Mutations in a nanobody designed against a TIGR00153 family protein

The target is a TIGR00153 family protein from Enterococcaceae.

Target sequence: MARKKGFDYFAAMEQLATNGHLAAKRFSLLINDYSERALTEAAAEIHALEKEGDKVIAELTNELYDSFITPIDREDILVISERLDDILDGIMGLTYLFENLVITKIRPETNLFAGMIVQATQNVETALKEFPKFKNSKTLRQMINDVNTIESEADRLYSKMKKALFTDETDVLEIIKWKDVYDRFESIINDTESAVDIIDGMVIKNT

Starting nanobody, numbered sequentially along the chain: DVQLVESGGGLVQPGGSLRLSCAASESIVGTDNMAWYRQGPGEQRELVAVIFTGGYIYYADSVKGRFTISRDNAKNMVYLLMSNLRPEDTAVYYCNRFLMRPWGQGTQVTVSS

Predicted structure:
């Protein structure tokens, strides 16, 4: 009953990763030139990317219900797609967190952490672009390894920023706000590491 | 594969200046966050500066006010202008996309004591 070639699950996963990376870039631009107006604009743009991601997830899920044959295990398709959406949702959640906590000024080194998220999501996107060629792609292995390195650097920066917050900041409200912000940054990085771990497992299963 | 080649290092006296250059094999300088790192004798590699897409610049505290990072997107070049050099600036300097591997050969900067 196929009228054309089947649904392209790999393109769908790549689209989710692309939206995550685009959201990360938009968020980094916000952090680099922060204002409440810029926050409102960035939040709207990132929300649109998340809504596009929701449509891709819905299409992918519907195709799994209708399809008898998939190019890799159905569970793997669902698991990686959910983790990619978690990255995108996490970045969208950061914009809402900034609004709800009424963040007015960016603390030192926040730009650096936002840049780490940009690079980690770029590596996830590149890994998914290369995944269909997994048995012959040294780029895929490099991108997976690079995200693990980024996670290690992010852990170091996270610890440094949290220590500085509790050492140097005297306003308890600012400590509460920025502890939450830093914890959310780290959570997004952990999700990118989890995404590449899932991709690595899929490579092993399919070679 | 993107290749990044550092140049412009050398031997200088304290208080001197050098300009390091980084040539990219592909058009990535305007689209990626670009960084300079350094590694001194027996030390771990440390971040020196980042130039972000969009133009924001980060400097490590140890070089702030003395070093200037810049880029030329049309030439795929990143630069590090180092002024008022100190012996502790002695290191191999590396250019890369921010947080990316692998590292190139780097360029040696030696500030004589």
């Amino acid at each position: 009953m196929a009228r054309k070639k089947g649904f392209d699950y790999f393109a769908a996963m790549e689209q989710l990763a692309t939206n995550g990376h685009l959201a990360a870039k938009r968020f980094s631009l916000l952090i680099n030139d922060y204002s409440e107006r810029a926050l409102t604009e960035a939040a709207a743009e990132i929300h649109a990317l998340e809504k596009e991601g929701d449509k891709v997830i819905a299409e992918l899920t519907n195709e799994l219900y209708d399809s008898f044959i998939t190019p890799i295990d159905r569970e793997d398709i669902l698991v990686i797609s959910e983790r990619l959406d978690d990255i995108l949702d996490g970045i969208m959640g950061l914009t809402y967190l900034f609004e709800n906590l009424v963040i007015t000024k960016i603390r030192p080194e926040t730009n650096l952490f936002a840049g780490m998220i940009v690079q980690a999501t770029q590596n996830v996107e590149t890994a998914l672009k290369e995944f269909p060629k997994f048995k012959n792609s040294k780029t895929l292995r490099q991108m997976i390894n690079d995200v693990n390195t980024i996670e290690s650097e992010a852990d170091r920066l996270y610890s440094k920023m949290k220590k500085a917050l509790f050492t140097d900041e005297t306003d308890v409200l600012e400590i509460i706000k920025w502890k939450d912000v830093y914890d959310r940054f780290e959570s997004i990085i952990n999700d990118t590491e989890s995404a590449v771990d899932i991709i690595d497992g899929m490579v092993i299963k399919n070679t | 594969d993107v290749q990044l080649v550092e140049s412009g290092g050398g031997l200088v006296q304290p208080g001197g200046s050098l300009r390091l250059s980084c040539a990219a094999s592909e058009s990535i300088v305007g689209t990626d966050n670009m960084a300079w790192y350094r590694q001194g004798p027996g030390e771990q590699r440390e971040l020196v500066a980042v130039i972000f897409t969009g133009g924001y610049i980060y400097y490590a505290d140890s070089v702030k006010g003395r070093f200037t990072i810049s880029r030329d997107n049309a030439k795929n070049m990143v630069y590090l202008l180092m002024s008022n050099l100190r012996p502790e600036d002695t290191a191999v300097y590396y250019c890369n996309r921010f947080l990316m591997r692998p590292w190139g050969q780097g360029t040696q900067v030696t500030v004589s004591s």

All structures and effects on binding described here are computed predictions, not measurements.

1. F52T replaces a CDR2 phenylalanine that only grazes target Asn32, Asn111, Leu112 and Gly115. The variant is predicted to bind far worse than the parent sequence, at this point the starting design, which is kept. It has no reliable placement on the target. The ring may fill space that the short threonine cannot, despite its light contacts.

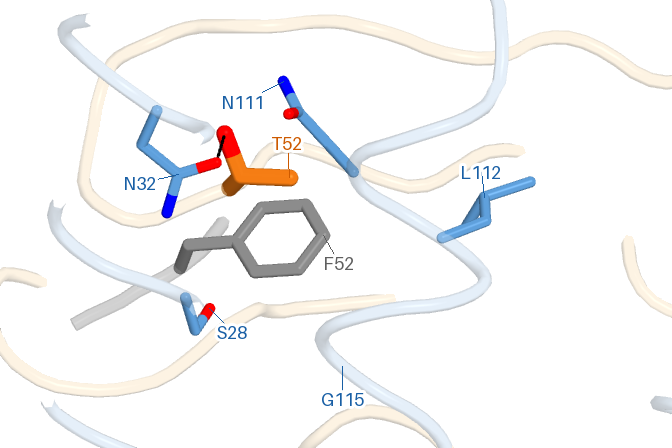
F52T beside target Ser28, Asn32, Asn111, Leu112 and Gly115, with the old side chain gray, the new one orange and target residues blue. Each close-up shows one of several predicted models, with close polar atoms joined by dashes; a bond that most other predictions lack is treated as absent in the text.

2. F52G removes the same side chain entirely from its place near target Asn111 and Leu112. Of the two, parent sequence and variant, the better predicted binder is the parent by far. No dependable complex emerges. Glycine probably leaves a gap and may also loosen the CDR2 backbone.

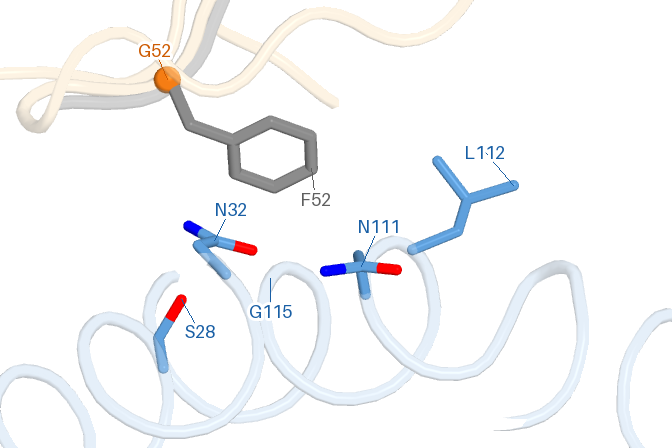
F52G overlaid on the parent pose, with target Ser28, Asn32, Asn111, Leu112 and Gly115.

3. F52Q puts a long, polar side chain where the ring brushes target Asn32 and Asn111. The variant is modelled as neither stronger nor weaker, so the parent sequence stays. Gln52 hydrogen-bonds to target Asn32 and the backbone of Asn111, while binder Tyr56 loses its hydrogen bond to Asn111. These changes may offset one another, and reach seems to matter more here than aromatic character.

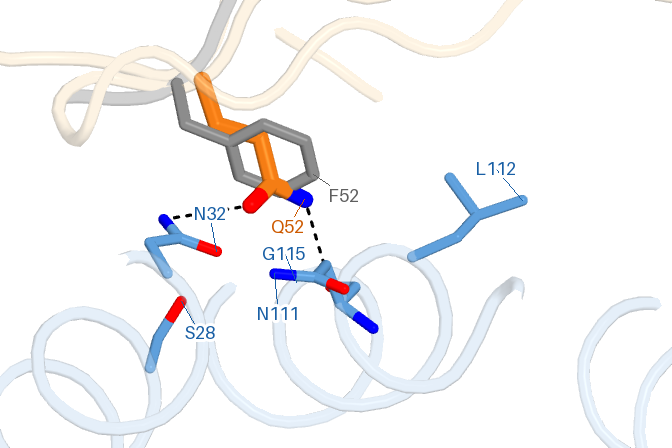
F52Q with target Ser28, Asn32, Asn111, Leu112 and Gly115.

4. F52S trades the ring, and its faint contact with target Leu112 and Gly115, for a small side chain bearing a hydroxyl. Predicted binding is much worse, and the binder finds no settled position. Serine can form hydrogen bonds but is presumably too short to reach the partners that glutamine uses.

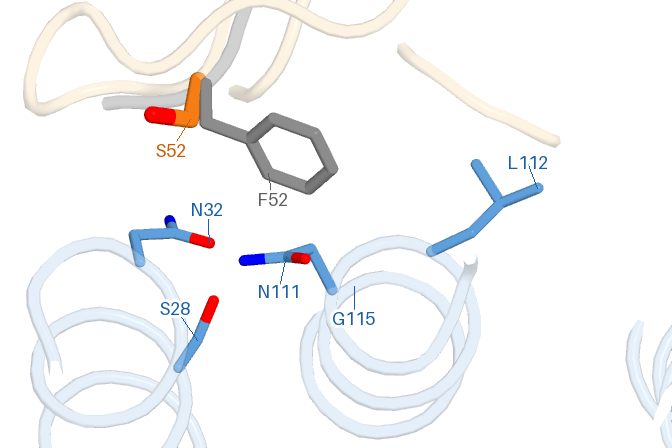
F52S overlaid on the parent pose, near target Ser28, Asn32, Asn111, Leu112 and Gly115.

5. F52V places a compact, branched hydrophobic group where phenylalanine skims target Leu112 and its neighbors. Between variant and parent sequence, the prediction strongly favors the parent. The variant's contacts cannot be assigned with confidence. Valine resembles threonine in shape, which suggests that hydrophobicity does not make up for lost length.

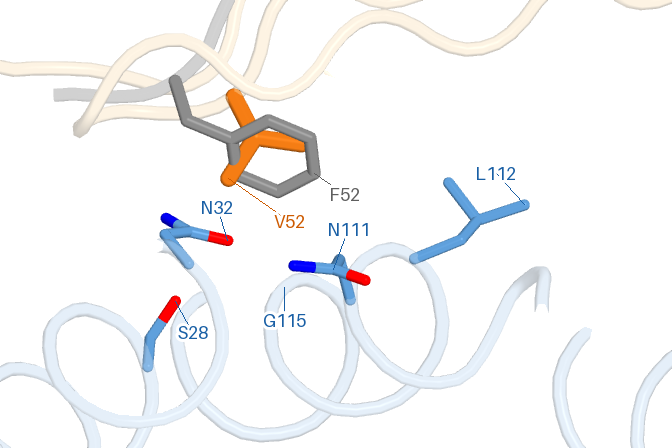
F52V alongside target Ser28, Asn32, Asn111, Leu112 and Gly115.

6. F98N introduces a small amide in CDR3, where Phe98 lies against target Leu112, Gly115 and Met116. The variant is expected to be a much weaker binder than the parent sequence, and it has no trustworthy bound arrangement. Because Gly115 lacks a side chain, the target helix probably offers a shallow hollow that suits a flat, nonpolar ring better than asparagine.

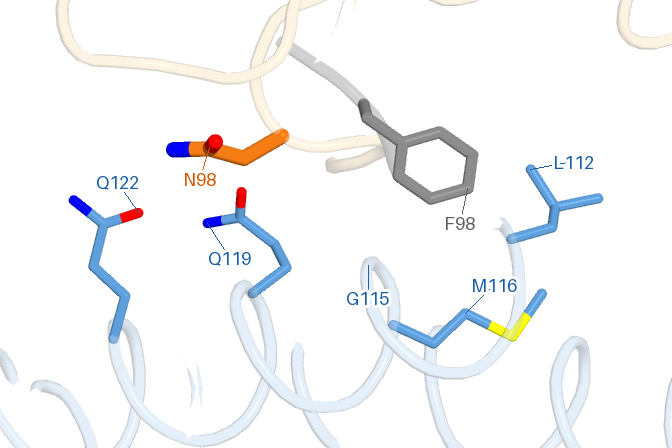
F98N overlaid on the parent pose, with target Leu112, Gly115, Met116, Gln119 and Gln122.

7. T53I enlarges a CDR2 threonine that has no consistent contact with the target, and removes its hydroxyl. The variant is predicted to bind far worse, with no clear docking position. The contacts do not explain this, although threonine might help the loop hold its shape.

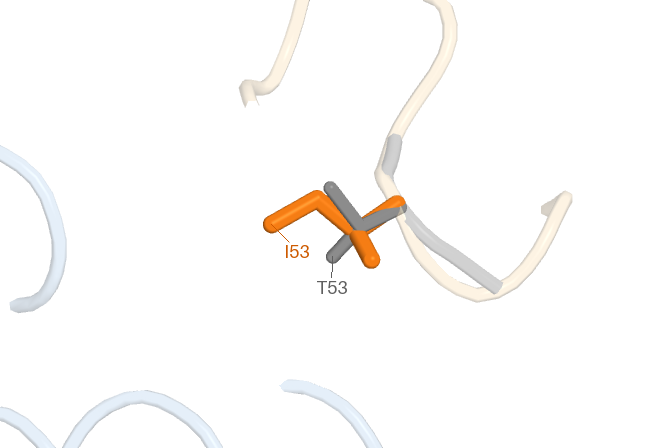
T53I overlaid on the parent pose, with no target residue close enough to draw.

8. F98H sets a smaller, more polar ring in place of the phenylalanine covering target Leu112, Gly115 and Met116. Of the two sequences, the parent is the better computed binder by a wide margin. The variant cannot be placed reliably. A ring alone seems insufficient, perhaps because histidine's nitrogens are costly to bury against leucine and methionine.

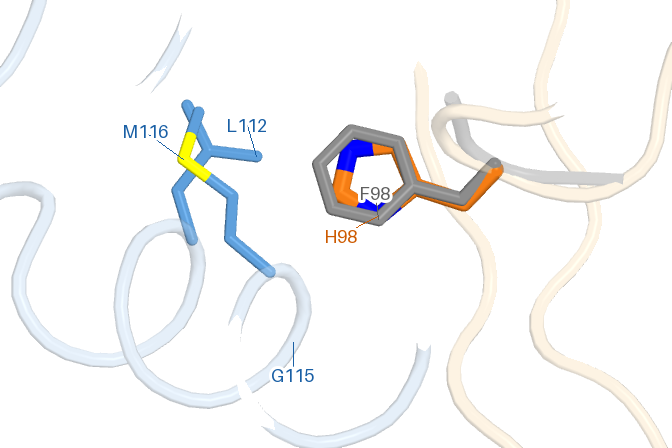
F98H overlaid on the parent pose, beside target Leu112, Gly115 and Met116.

9. L99I changes the branching of a CDR3 leucine that rests on target Met116, Ile150 and Glu153. The variant is the stronger predicted binder and becomes the parent sequence. Ile99 keeps those contacts and adds target Gln119. Binder Met100 now meets target Asp146, and binder Arg101 settles against target Thr149. Branching closer to the backbone may seat this whole stretch of CDR3 better on the target helices.

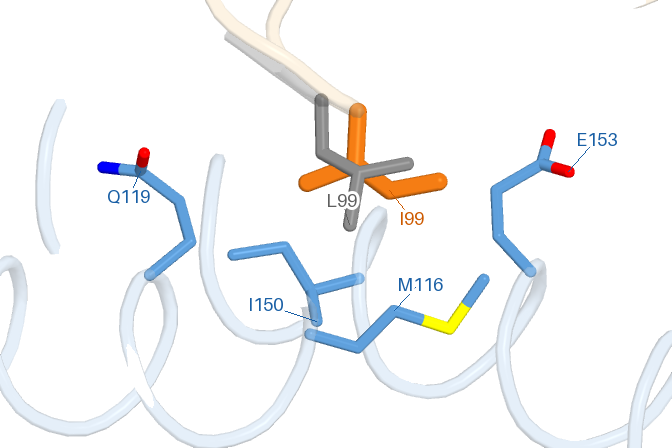
L99I with target Met116, Gln119, Ile150 and Glu153.

10. G54Q adds a side chain to a CDR2 glycine that just reaches target Leu29. Modelled binding is much worse than for the parent sequence, and no convincing complex forms. Glutamine may crowd the target, or the turn may need backbone angles that glycine adopts most easily.

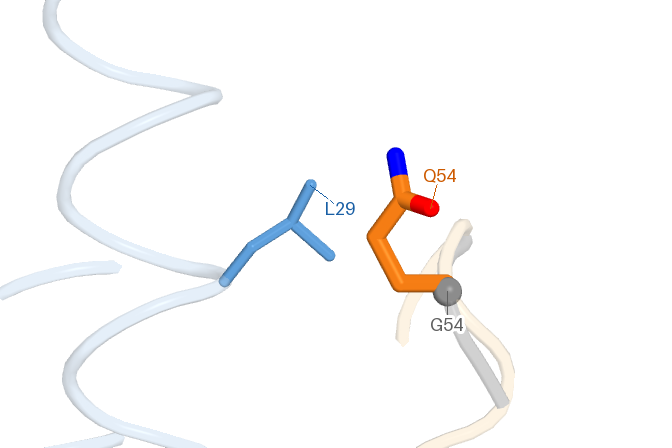
G54Q overlaid on the parent pose, near target Leu29.

11. I99V trims one carbon from the isoleucine touching target Met116, Gln119, Ile150 and Glu153. Of the two, the better predicted binder is the variant, which is carried forward as the parent sequence. Val99 gives up Glu153 but retains the other contacts, and binder Phe52 now sits firmly against target Leu112. Valine preserves the branch near the backbone, and its smaller size may let the binder settle closer.

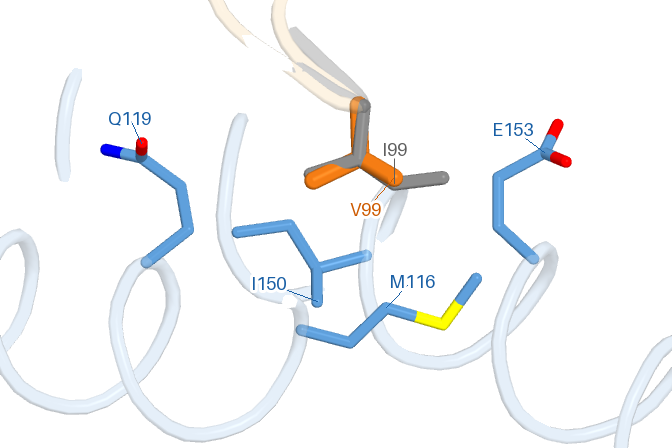
I99V with target Met116, Gln119, Ile150 and Glu153.

12. N33K brings a long, positively charged side chain into CDR1, where asparagine lightly touches target Gly115 and Val118. The variant is computed to be by far the weaker binder, and its position on the target is uncertain. Lysine probably finds too little room beside this uncharged patch, and nothing to balance its charge.

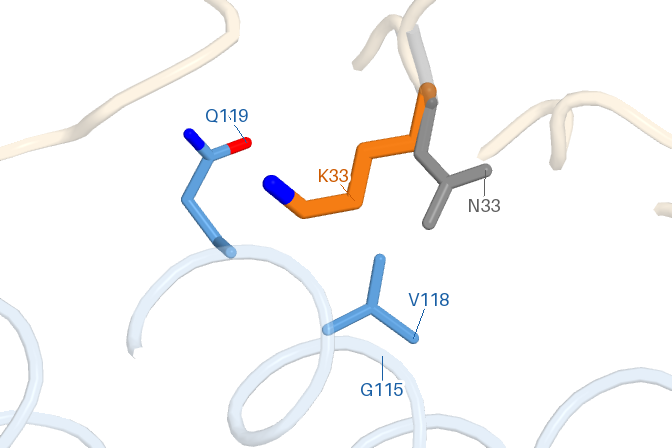
N33K overlaid on the parent pose, with target Gly115, Val118 and Gln119.

13. R101Y substitutes an aromatic ring for the CDR3 arginine that lies against target Thr149 and hydrogen-bonds to it. The variant is predicted to bind far worse. The binder shifts on the target, and Tyr101 makes only glancing contact with target Gln142 and Asp146. The rigid ring apparently cannot reproduce arginine's hold on Thr149, which may help set the binder's orientation.

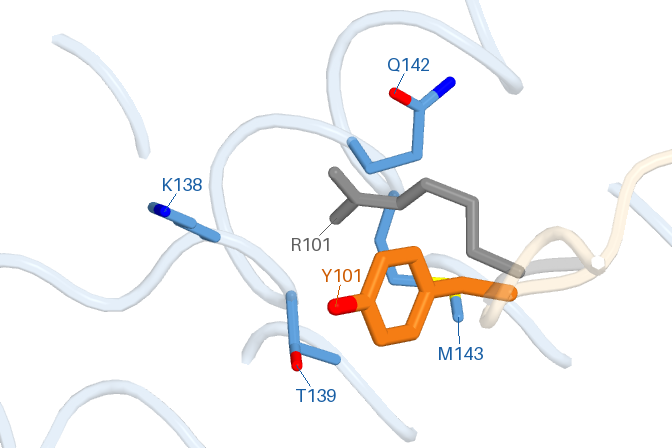
R101Y with the parent binder overlaid on the variant's pose, near target Lys138, Thr139, Gln142 and Met143.

14. R101L exchanges the same arginine, the partner of target Thr149, for a shorter, nonpolar residue. Between the two, the parent sequence is expected to bind much better. No reliable binding mode appears for the variant. Leucine's side chain cannot hydrogen-bond, and together with tyrosine it suggests a need for arginine's long reach and polar tip.

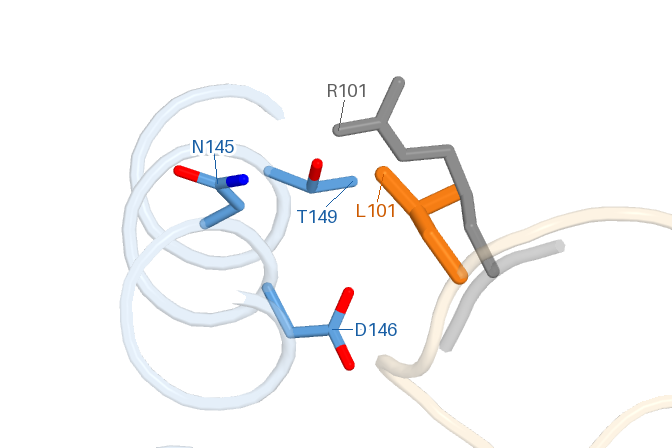
R101L overlaid on the parent pose, with target Asn145, Asp146 and Thr149.

15. M100K puts a positive charge in place of the CDR3 methionine nestled among target Gln119, Asn123 and Asp146. The variant is modelled as much weaker than the parent sequence and has no well-defined interface. Although lysine could in principle pair with Asp146, stripping water from its charge may cost more than that pairing returns.

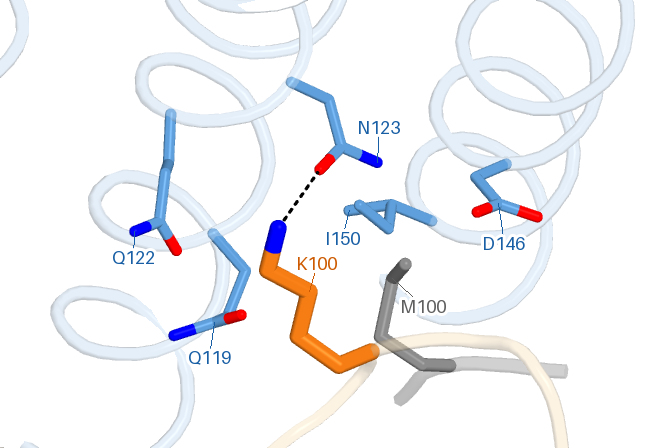
M100K with target Gln119, Gln122, Asn123, Asp146 and Ile150.

16. F98W enlarges the CDR3 ring that presses on target Leu112, Gly115 and Met116. Predicted binding is far worse, so the parent sequence is retained. The variant does not dock with any certainty. Tryptophan is probably too bulky, and with asparagine and histidine it points to a site matched to phenylalanine in both size and hydrophobicity.

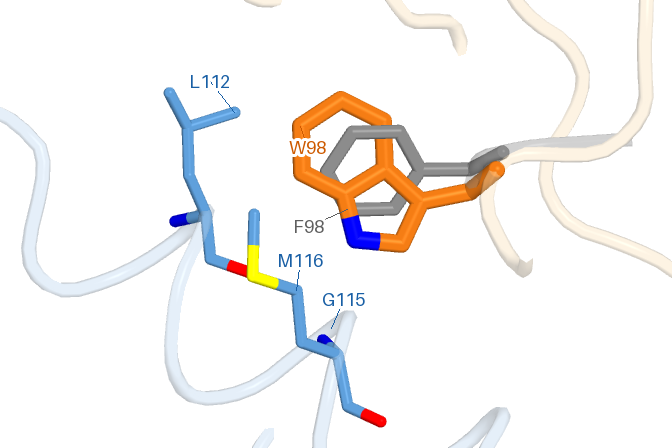
F98W overlaid on the parent pose, beside target Leu112, Gly115 and Met116.

The best design overall comes from trial 11 and differs from the start only by L99V, reached through isoleucine. It is predicted to bind far better than the starting design, with moderate confidence in the modelled interface.

Final sequence: DVQLVESGGGLVQPGGSLRLSCAASESIVGTDNMAWYRQGPGEQRELVAVIFTGGYIYYADSVKGRFTISRDNAKNMVYLLMSNLRPEDTAVYYCNRFVMRPWGQGTQVTVSS

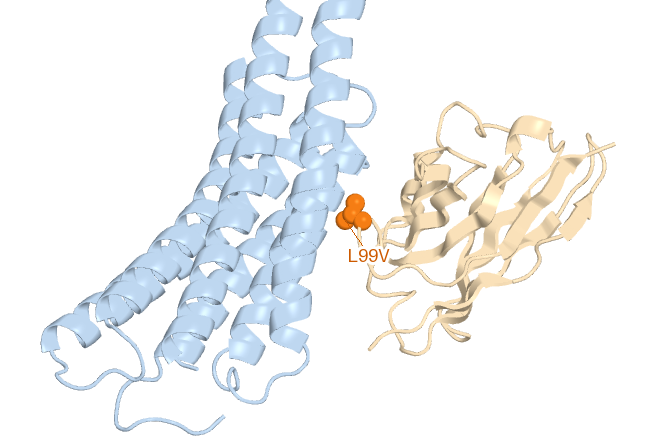
The final complex, with the target pale blue, the binder pale orange and the side chain introduced by L99V as orange spheres.

Against this largely helical site, the predictions favor a closely fitted hydrophobic center with hydrogen bonds at its edges. In CDR3, that means Phe98 over target Leu112, Gly115 and Met116, and a small side chain branched near the backbone at position 99, best as valine, against target Met116, Gln119 and Ile150. Uncharged Met100 spans target Gln119, Asn123 and Asp146, while Arg101 hydrogen-bonds to target Thr149. In CDR2, position 52 appears to need reach, from either phenylalanine or glutamine. Binder Leu47 and Tyr58 also contact target Leu112, and binder Tyr56 and Tyr58 hydrogen-bond to target Asn111 and Glu109 respectively, though no mutation tests these residues.

The predictions argue against short side chains at binder position 52, polar or larger replacements at 98, lysine at 33 or 100, and tyrosine or leucine at 101. They also favor keeping Thr53 and Gly54, where the one larger residue tried at each is very costly despite little direct contact with the target.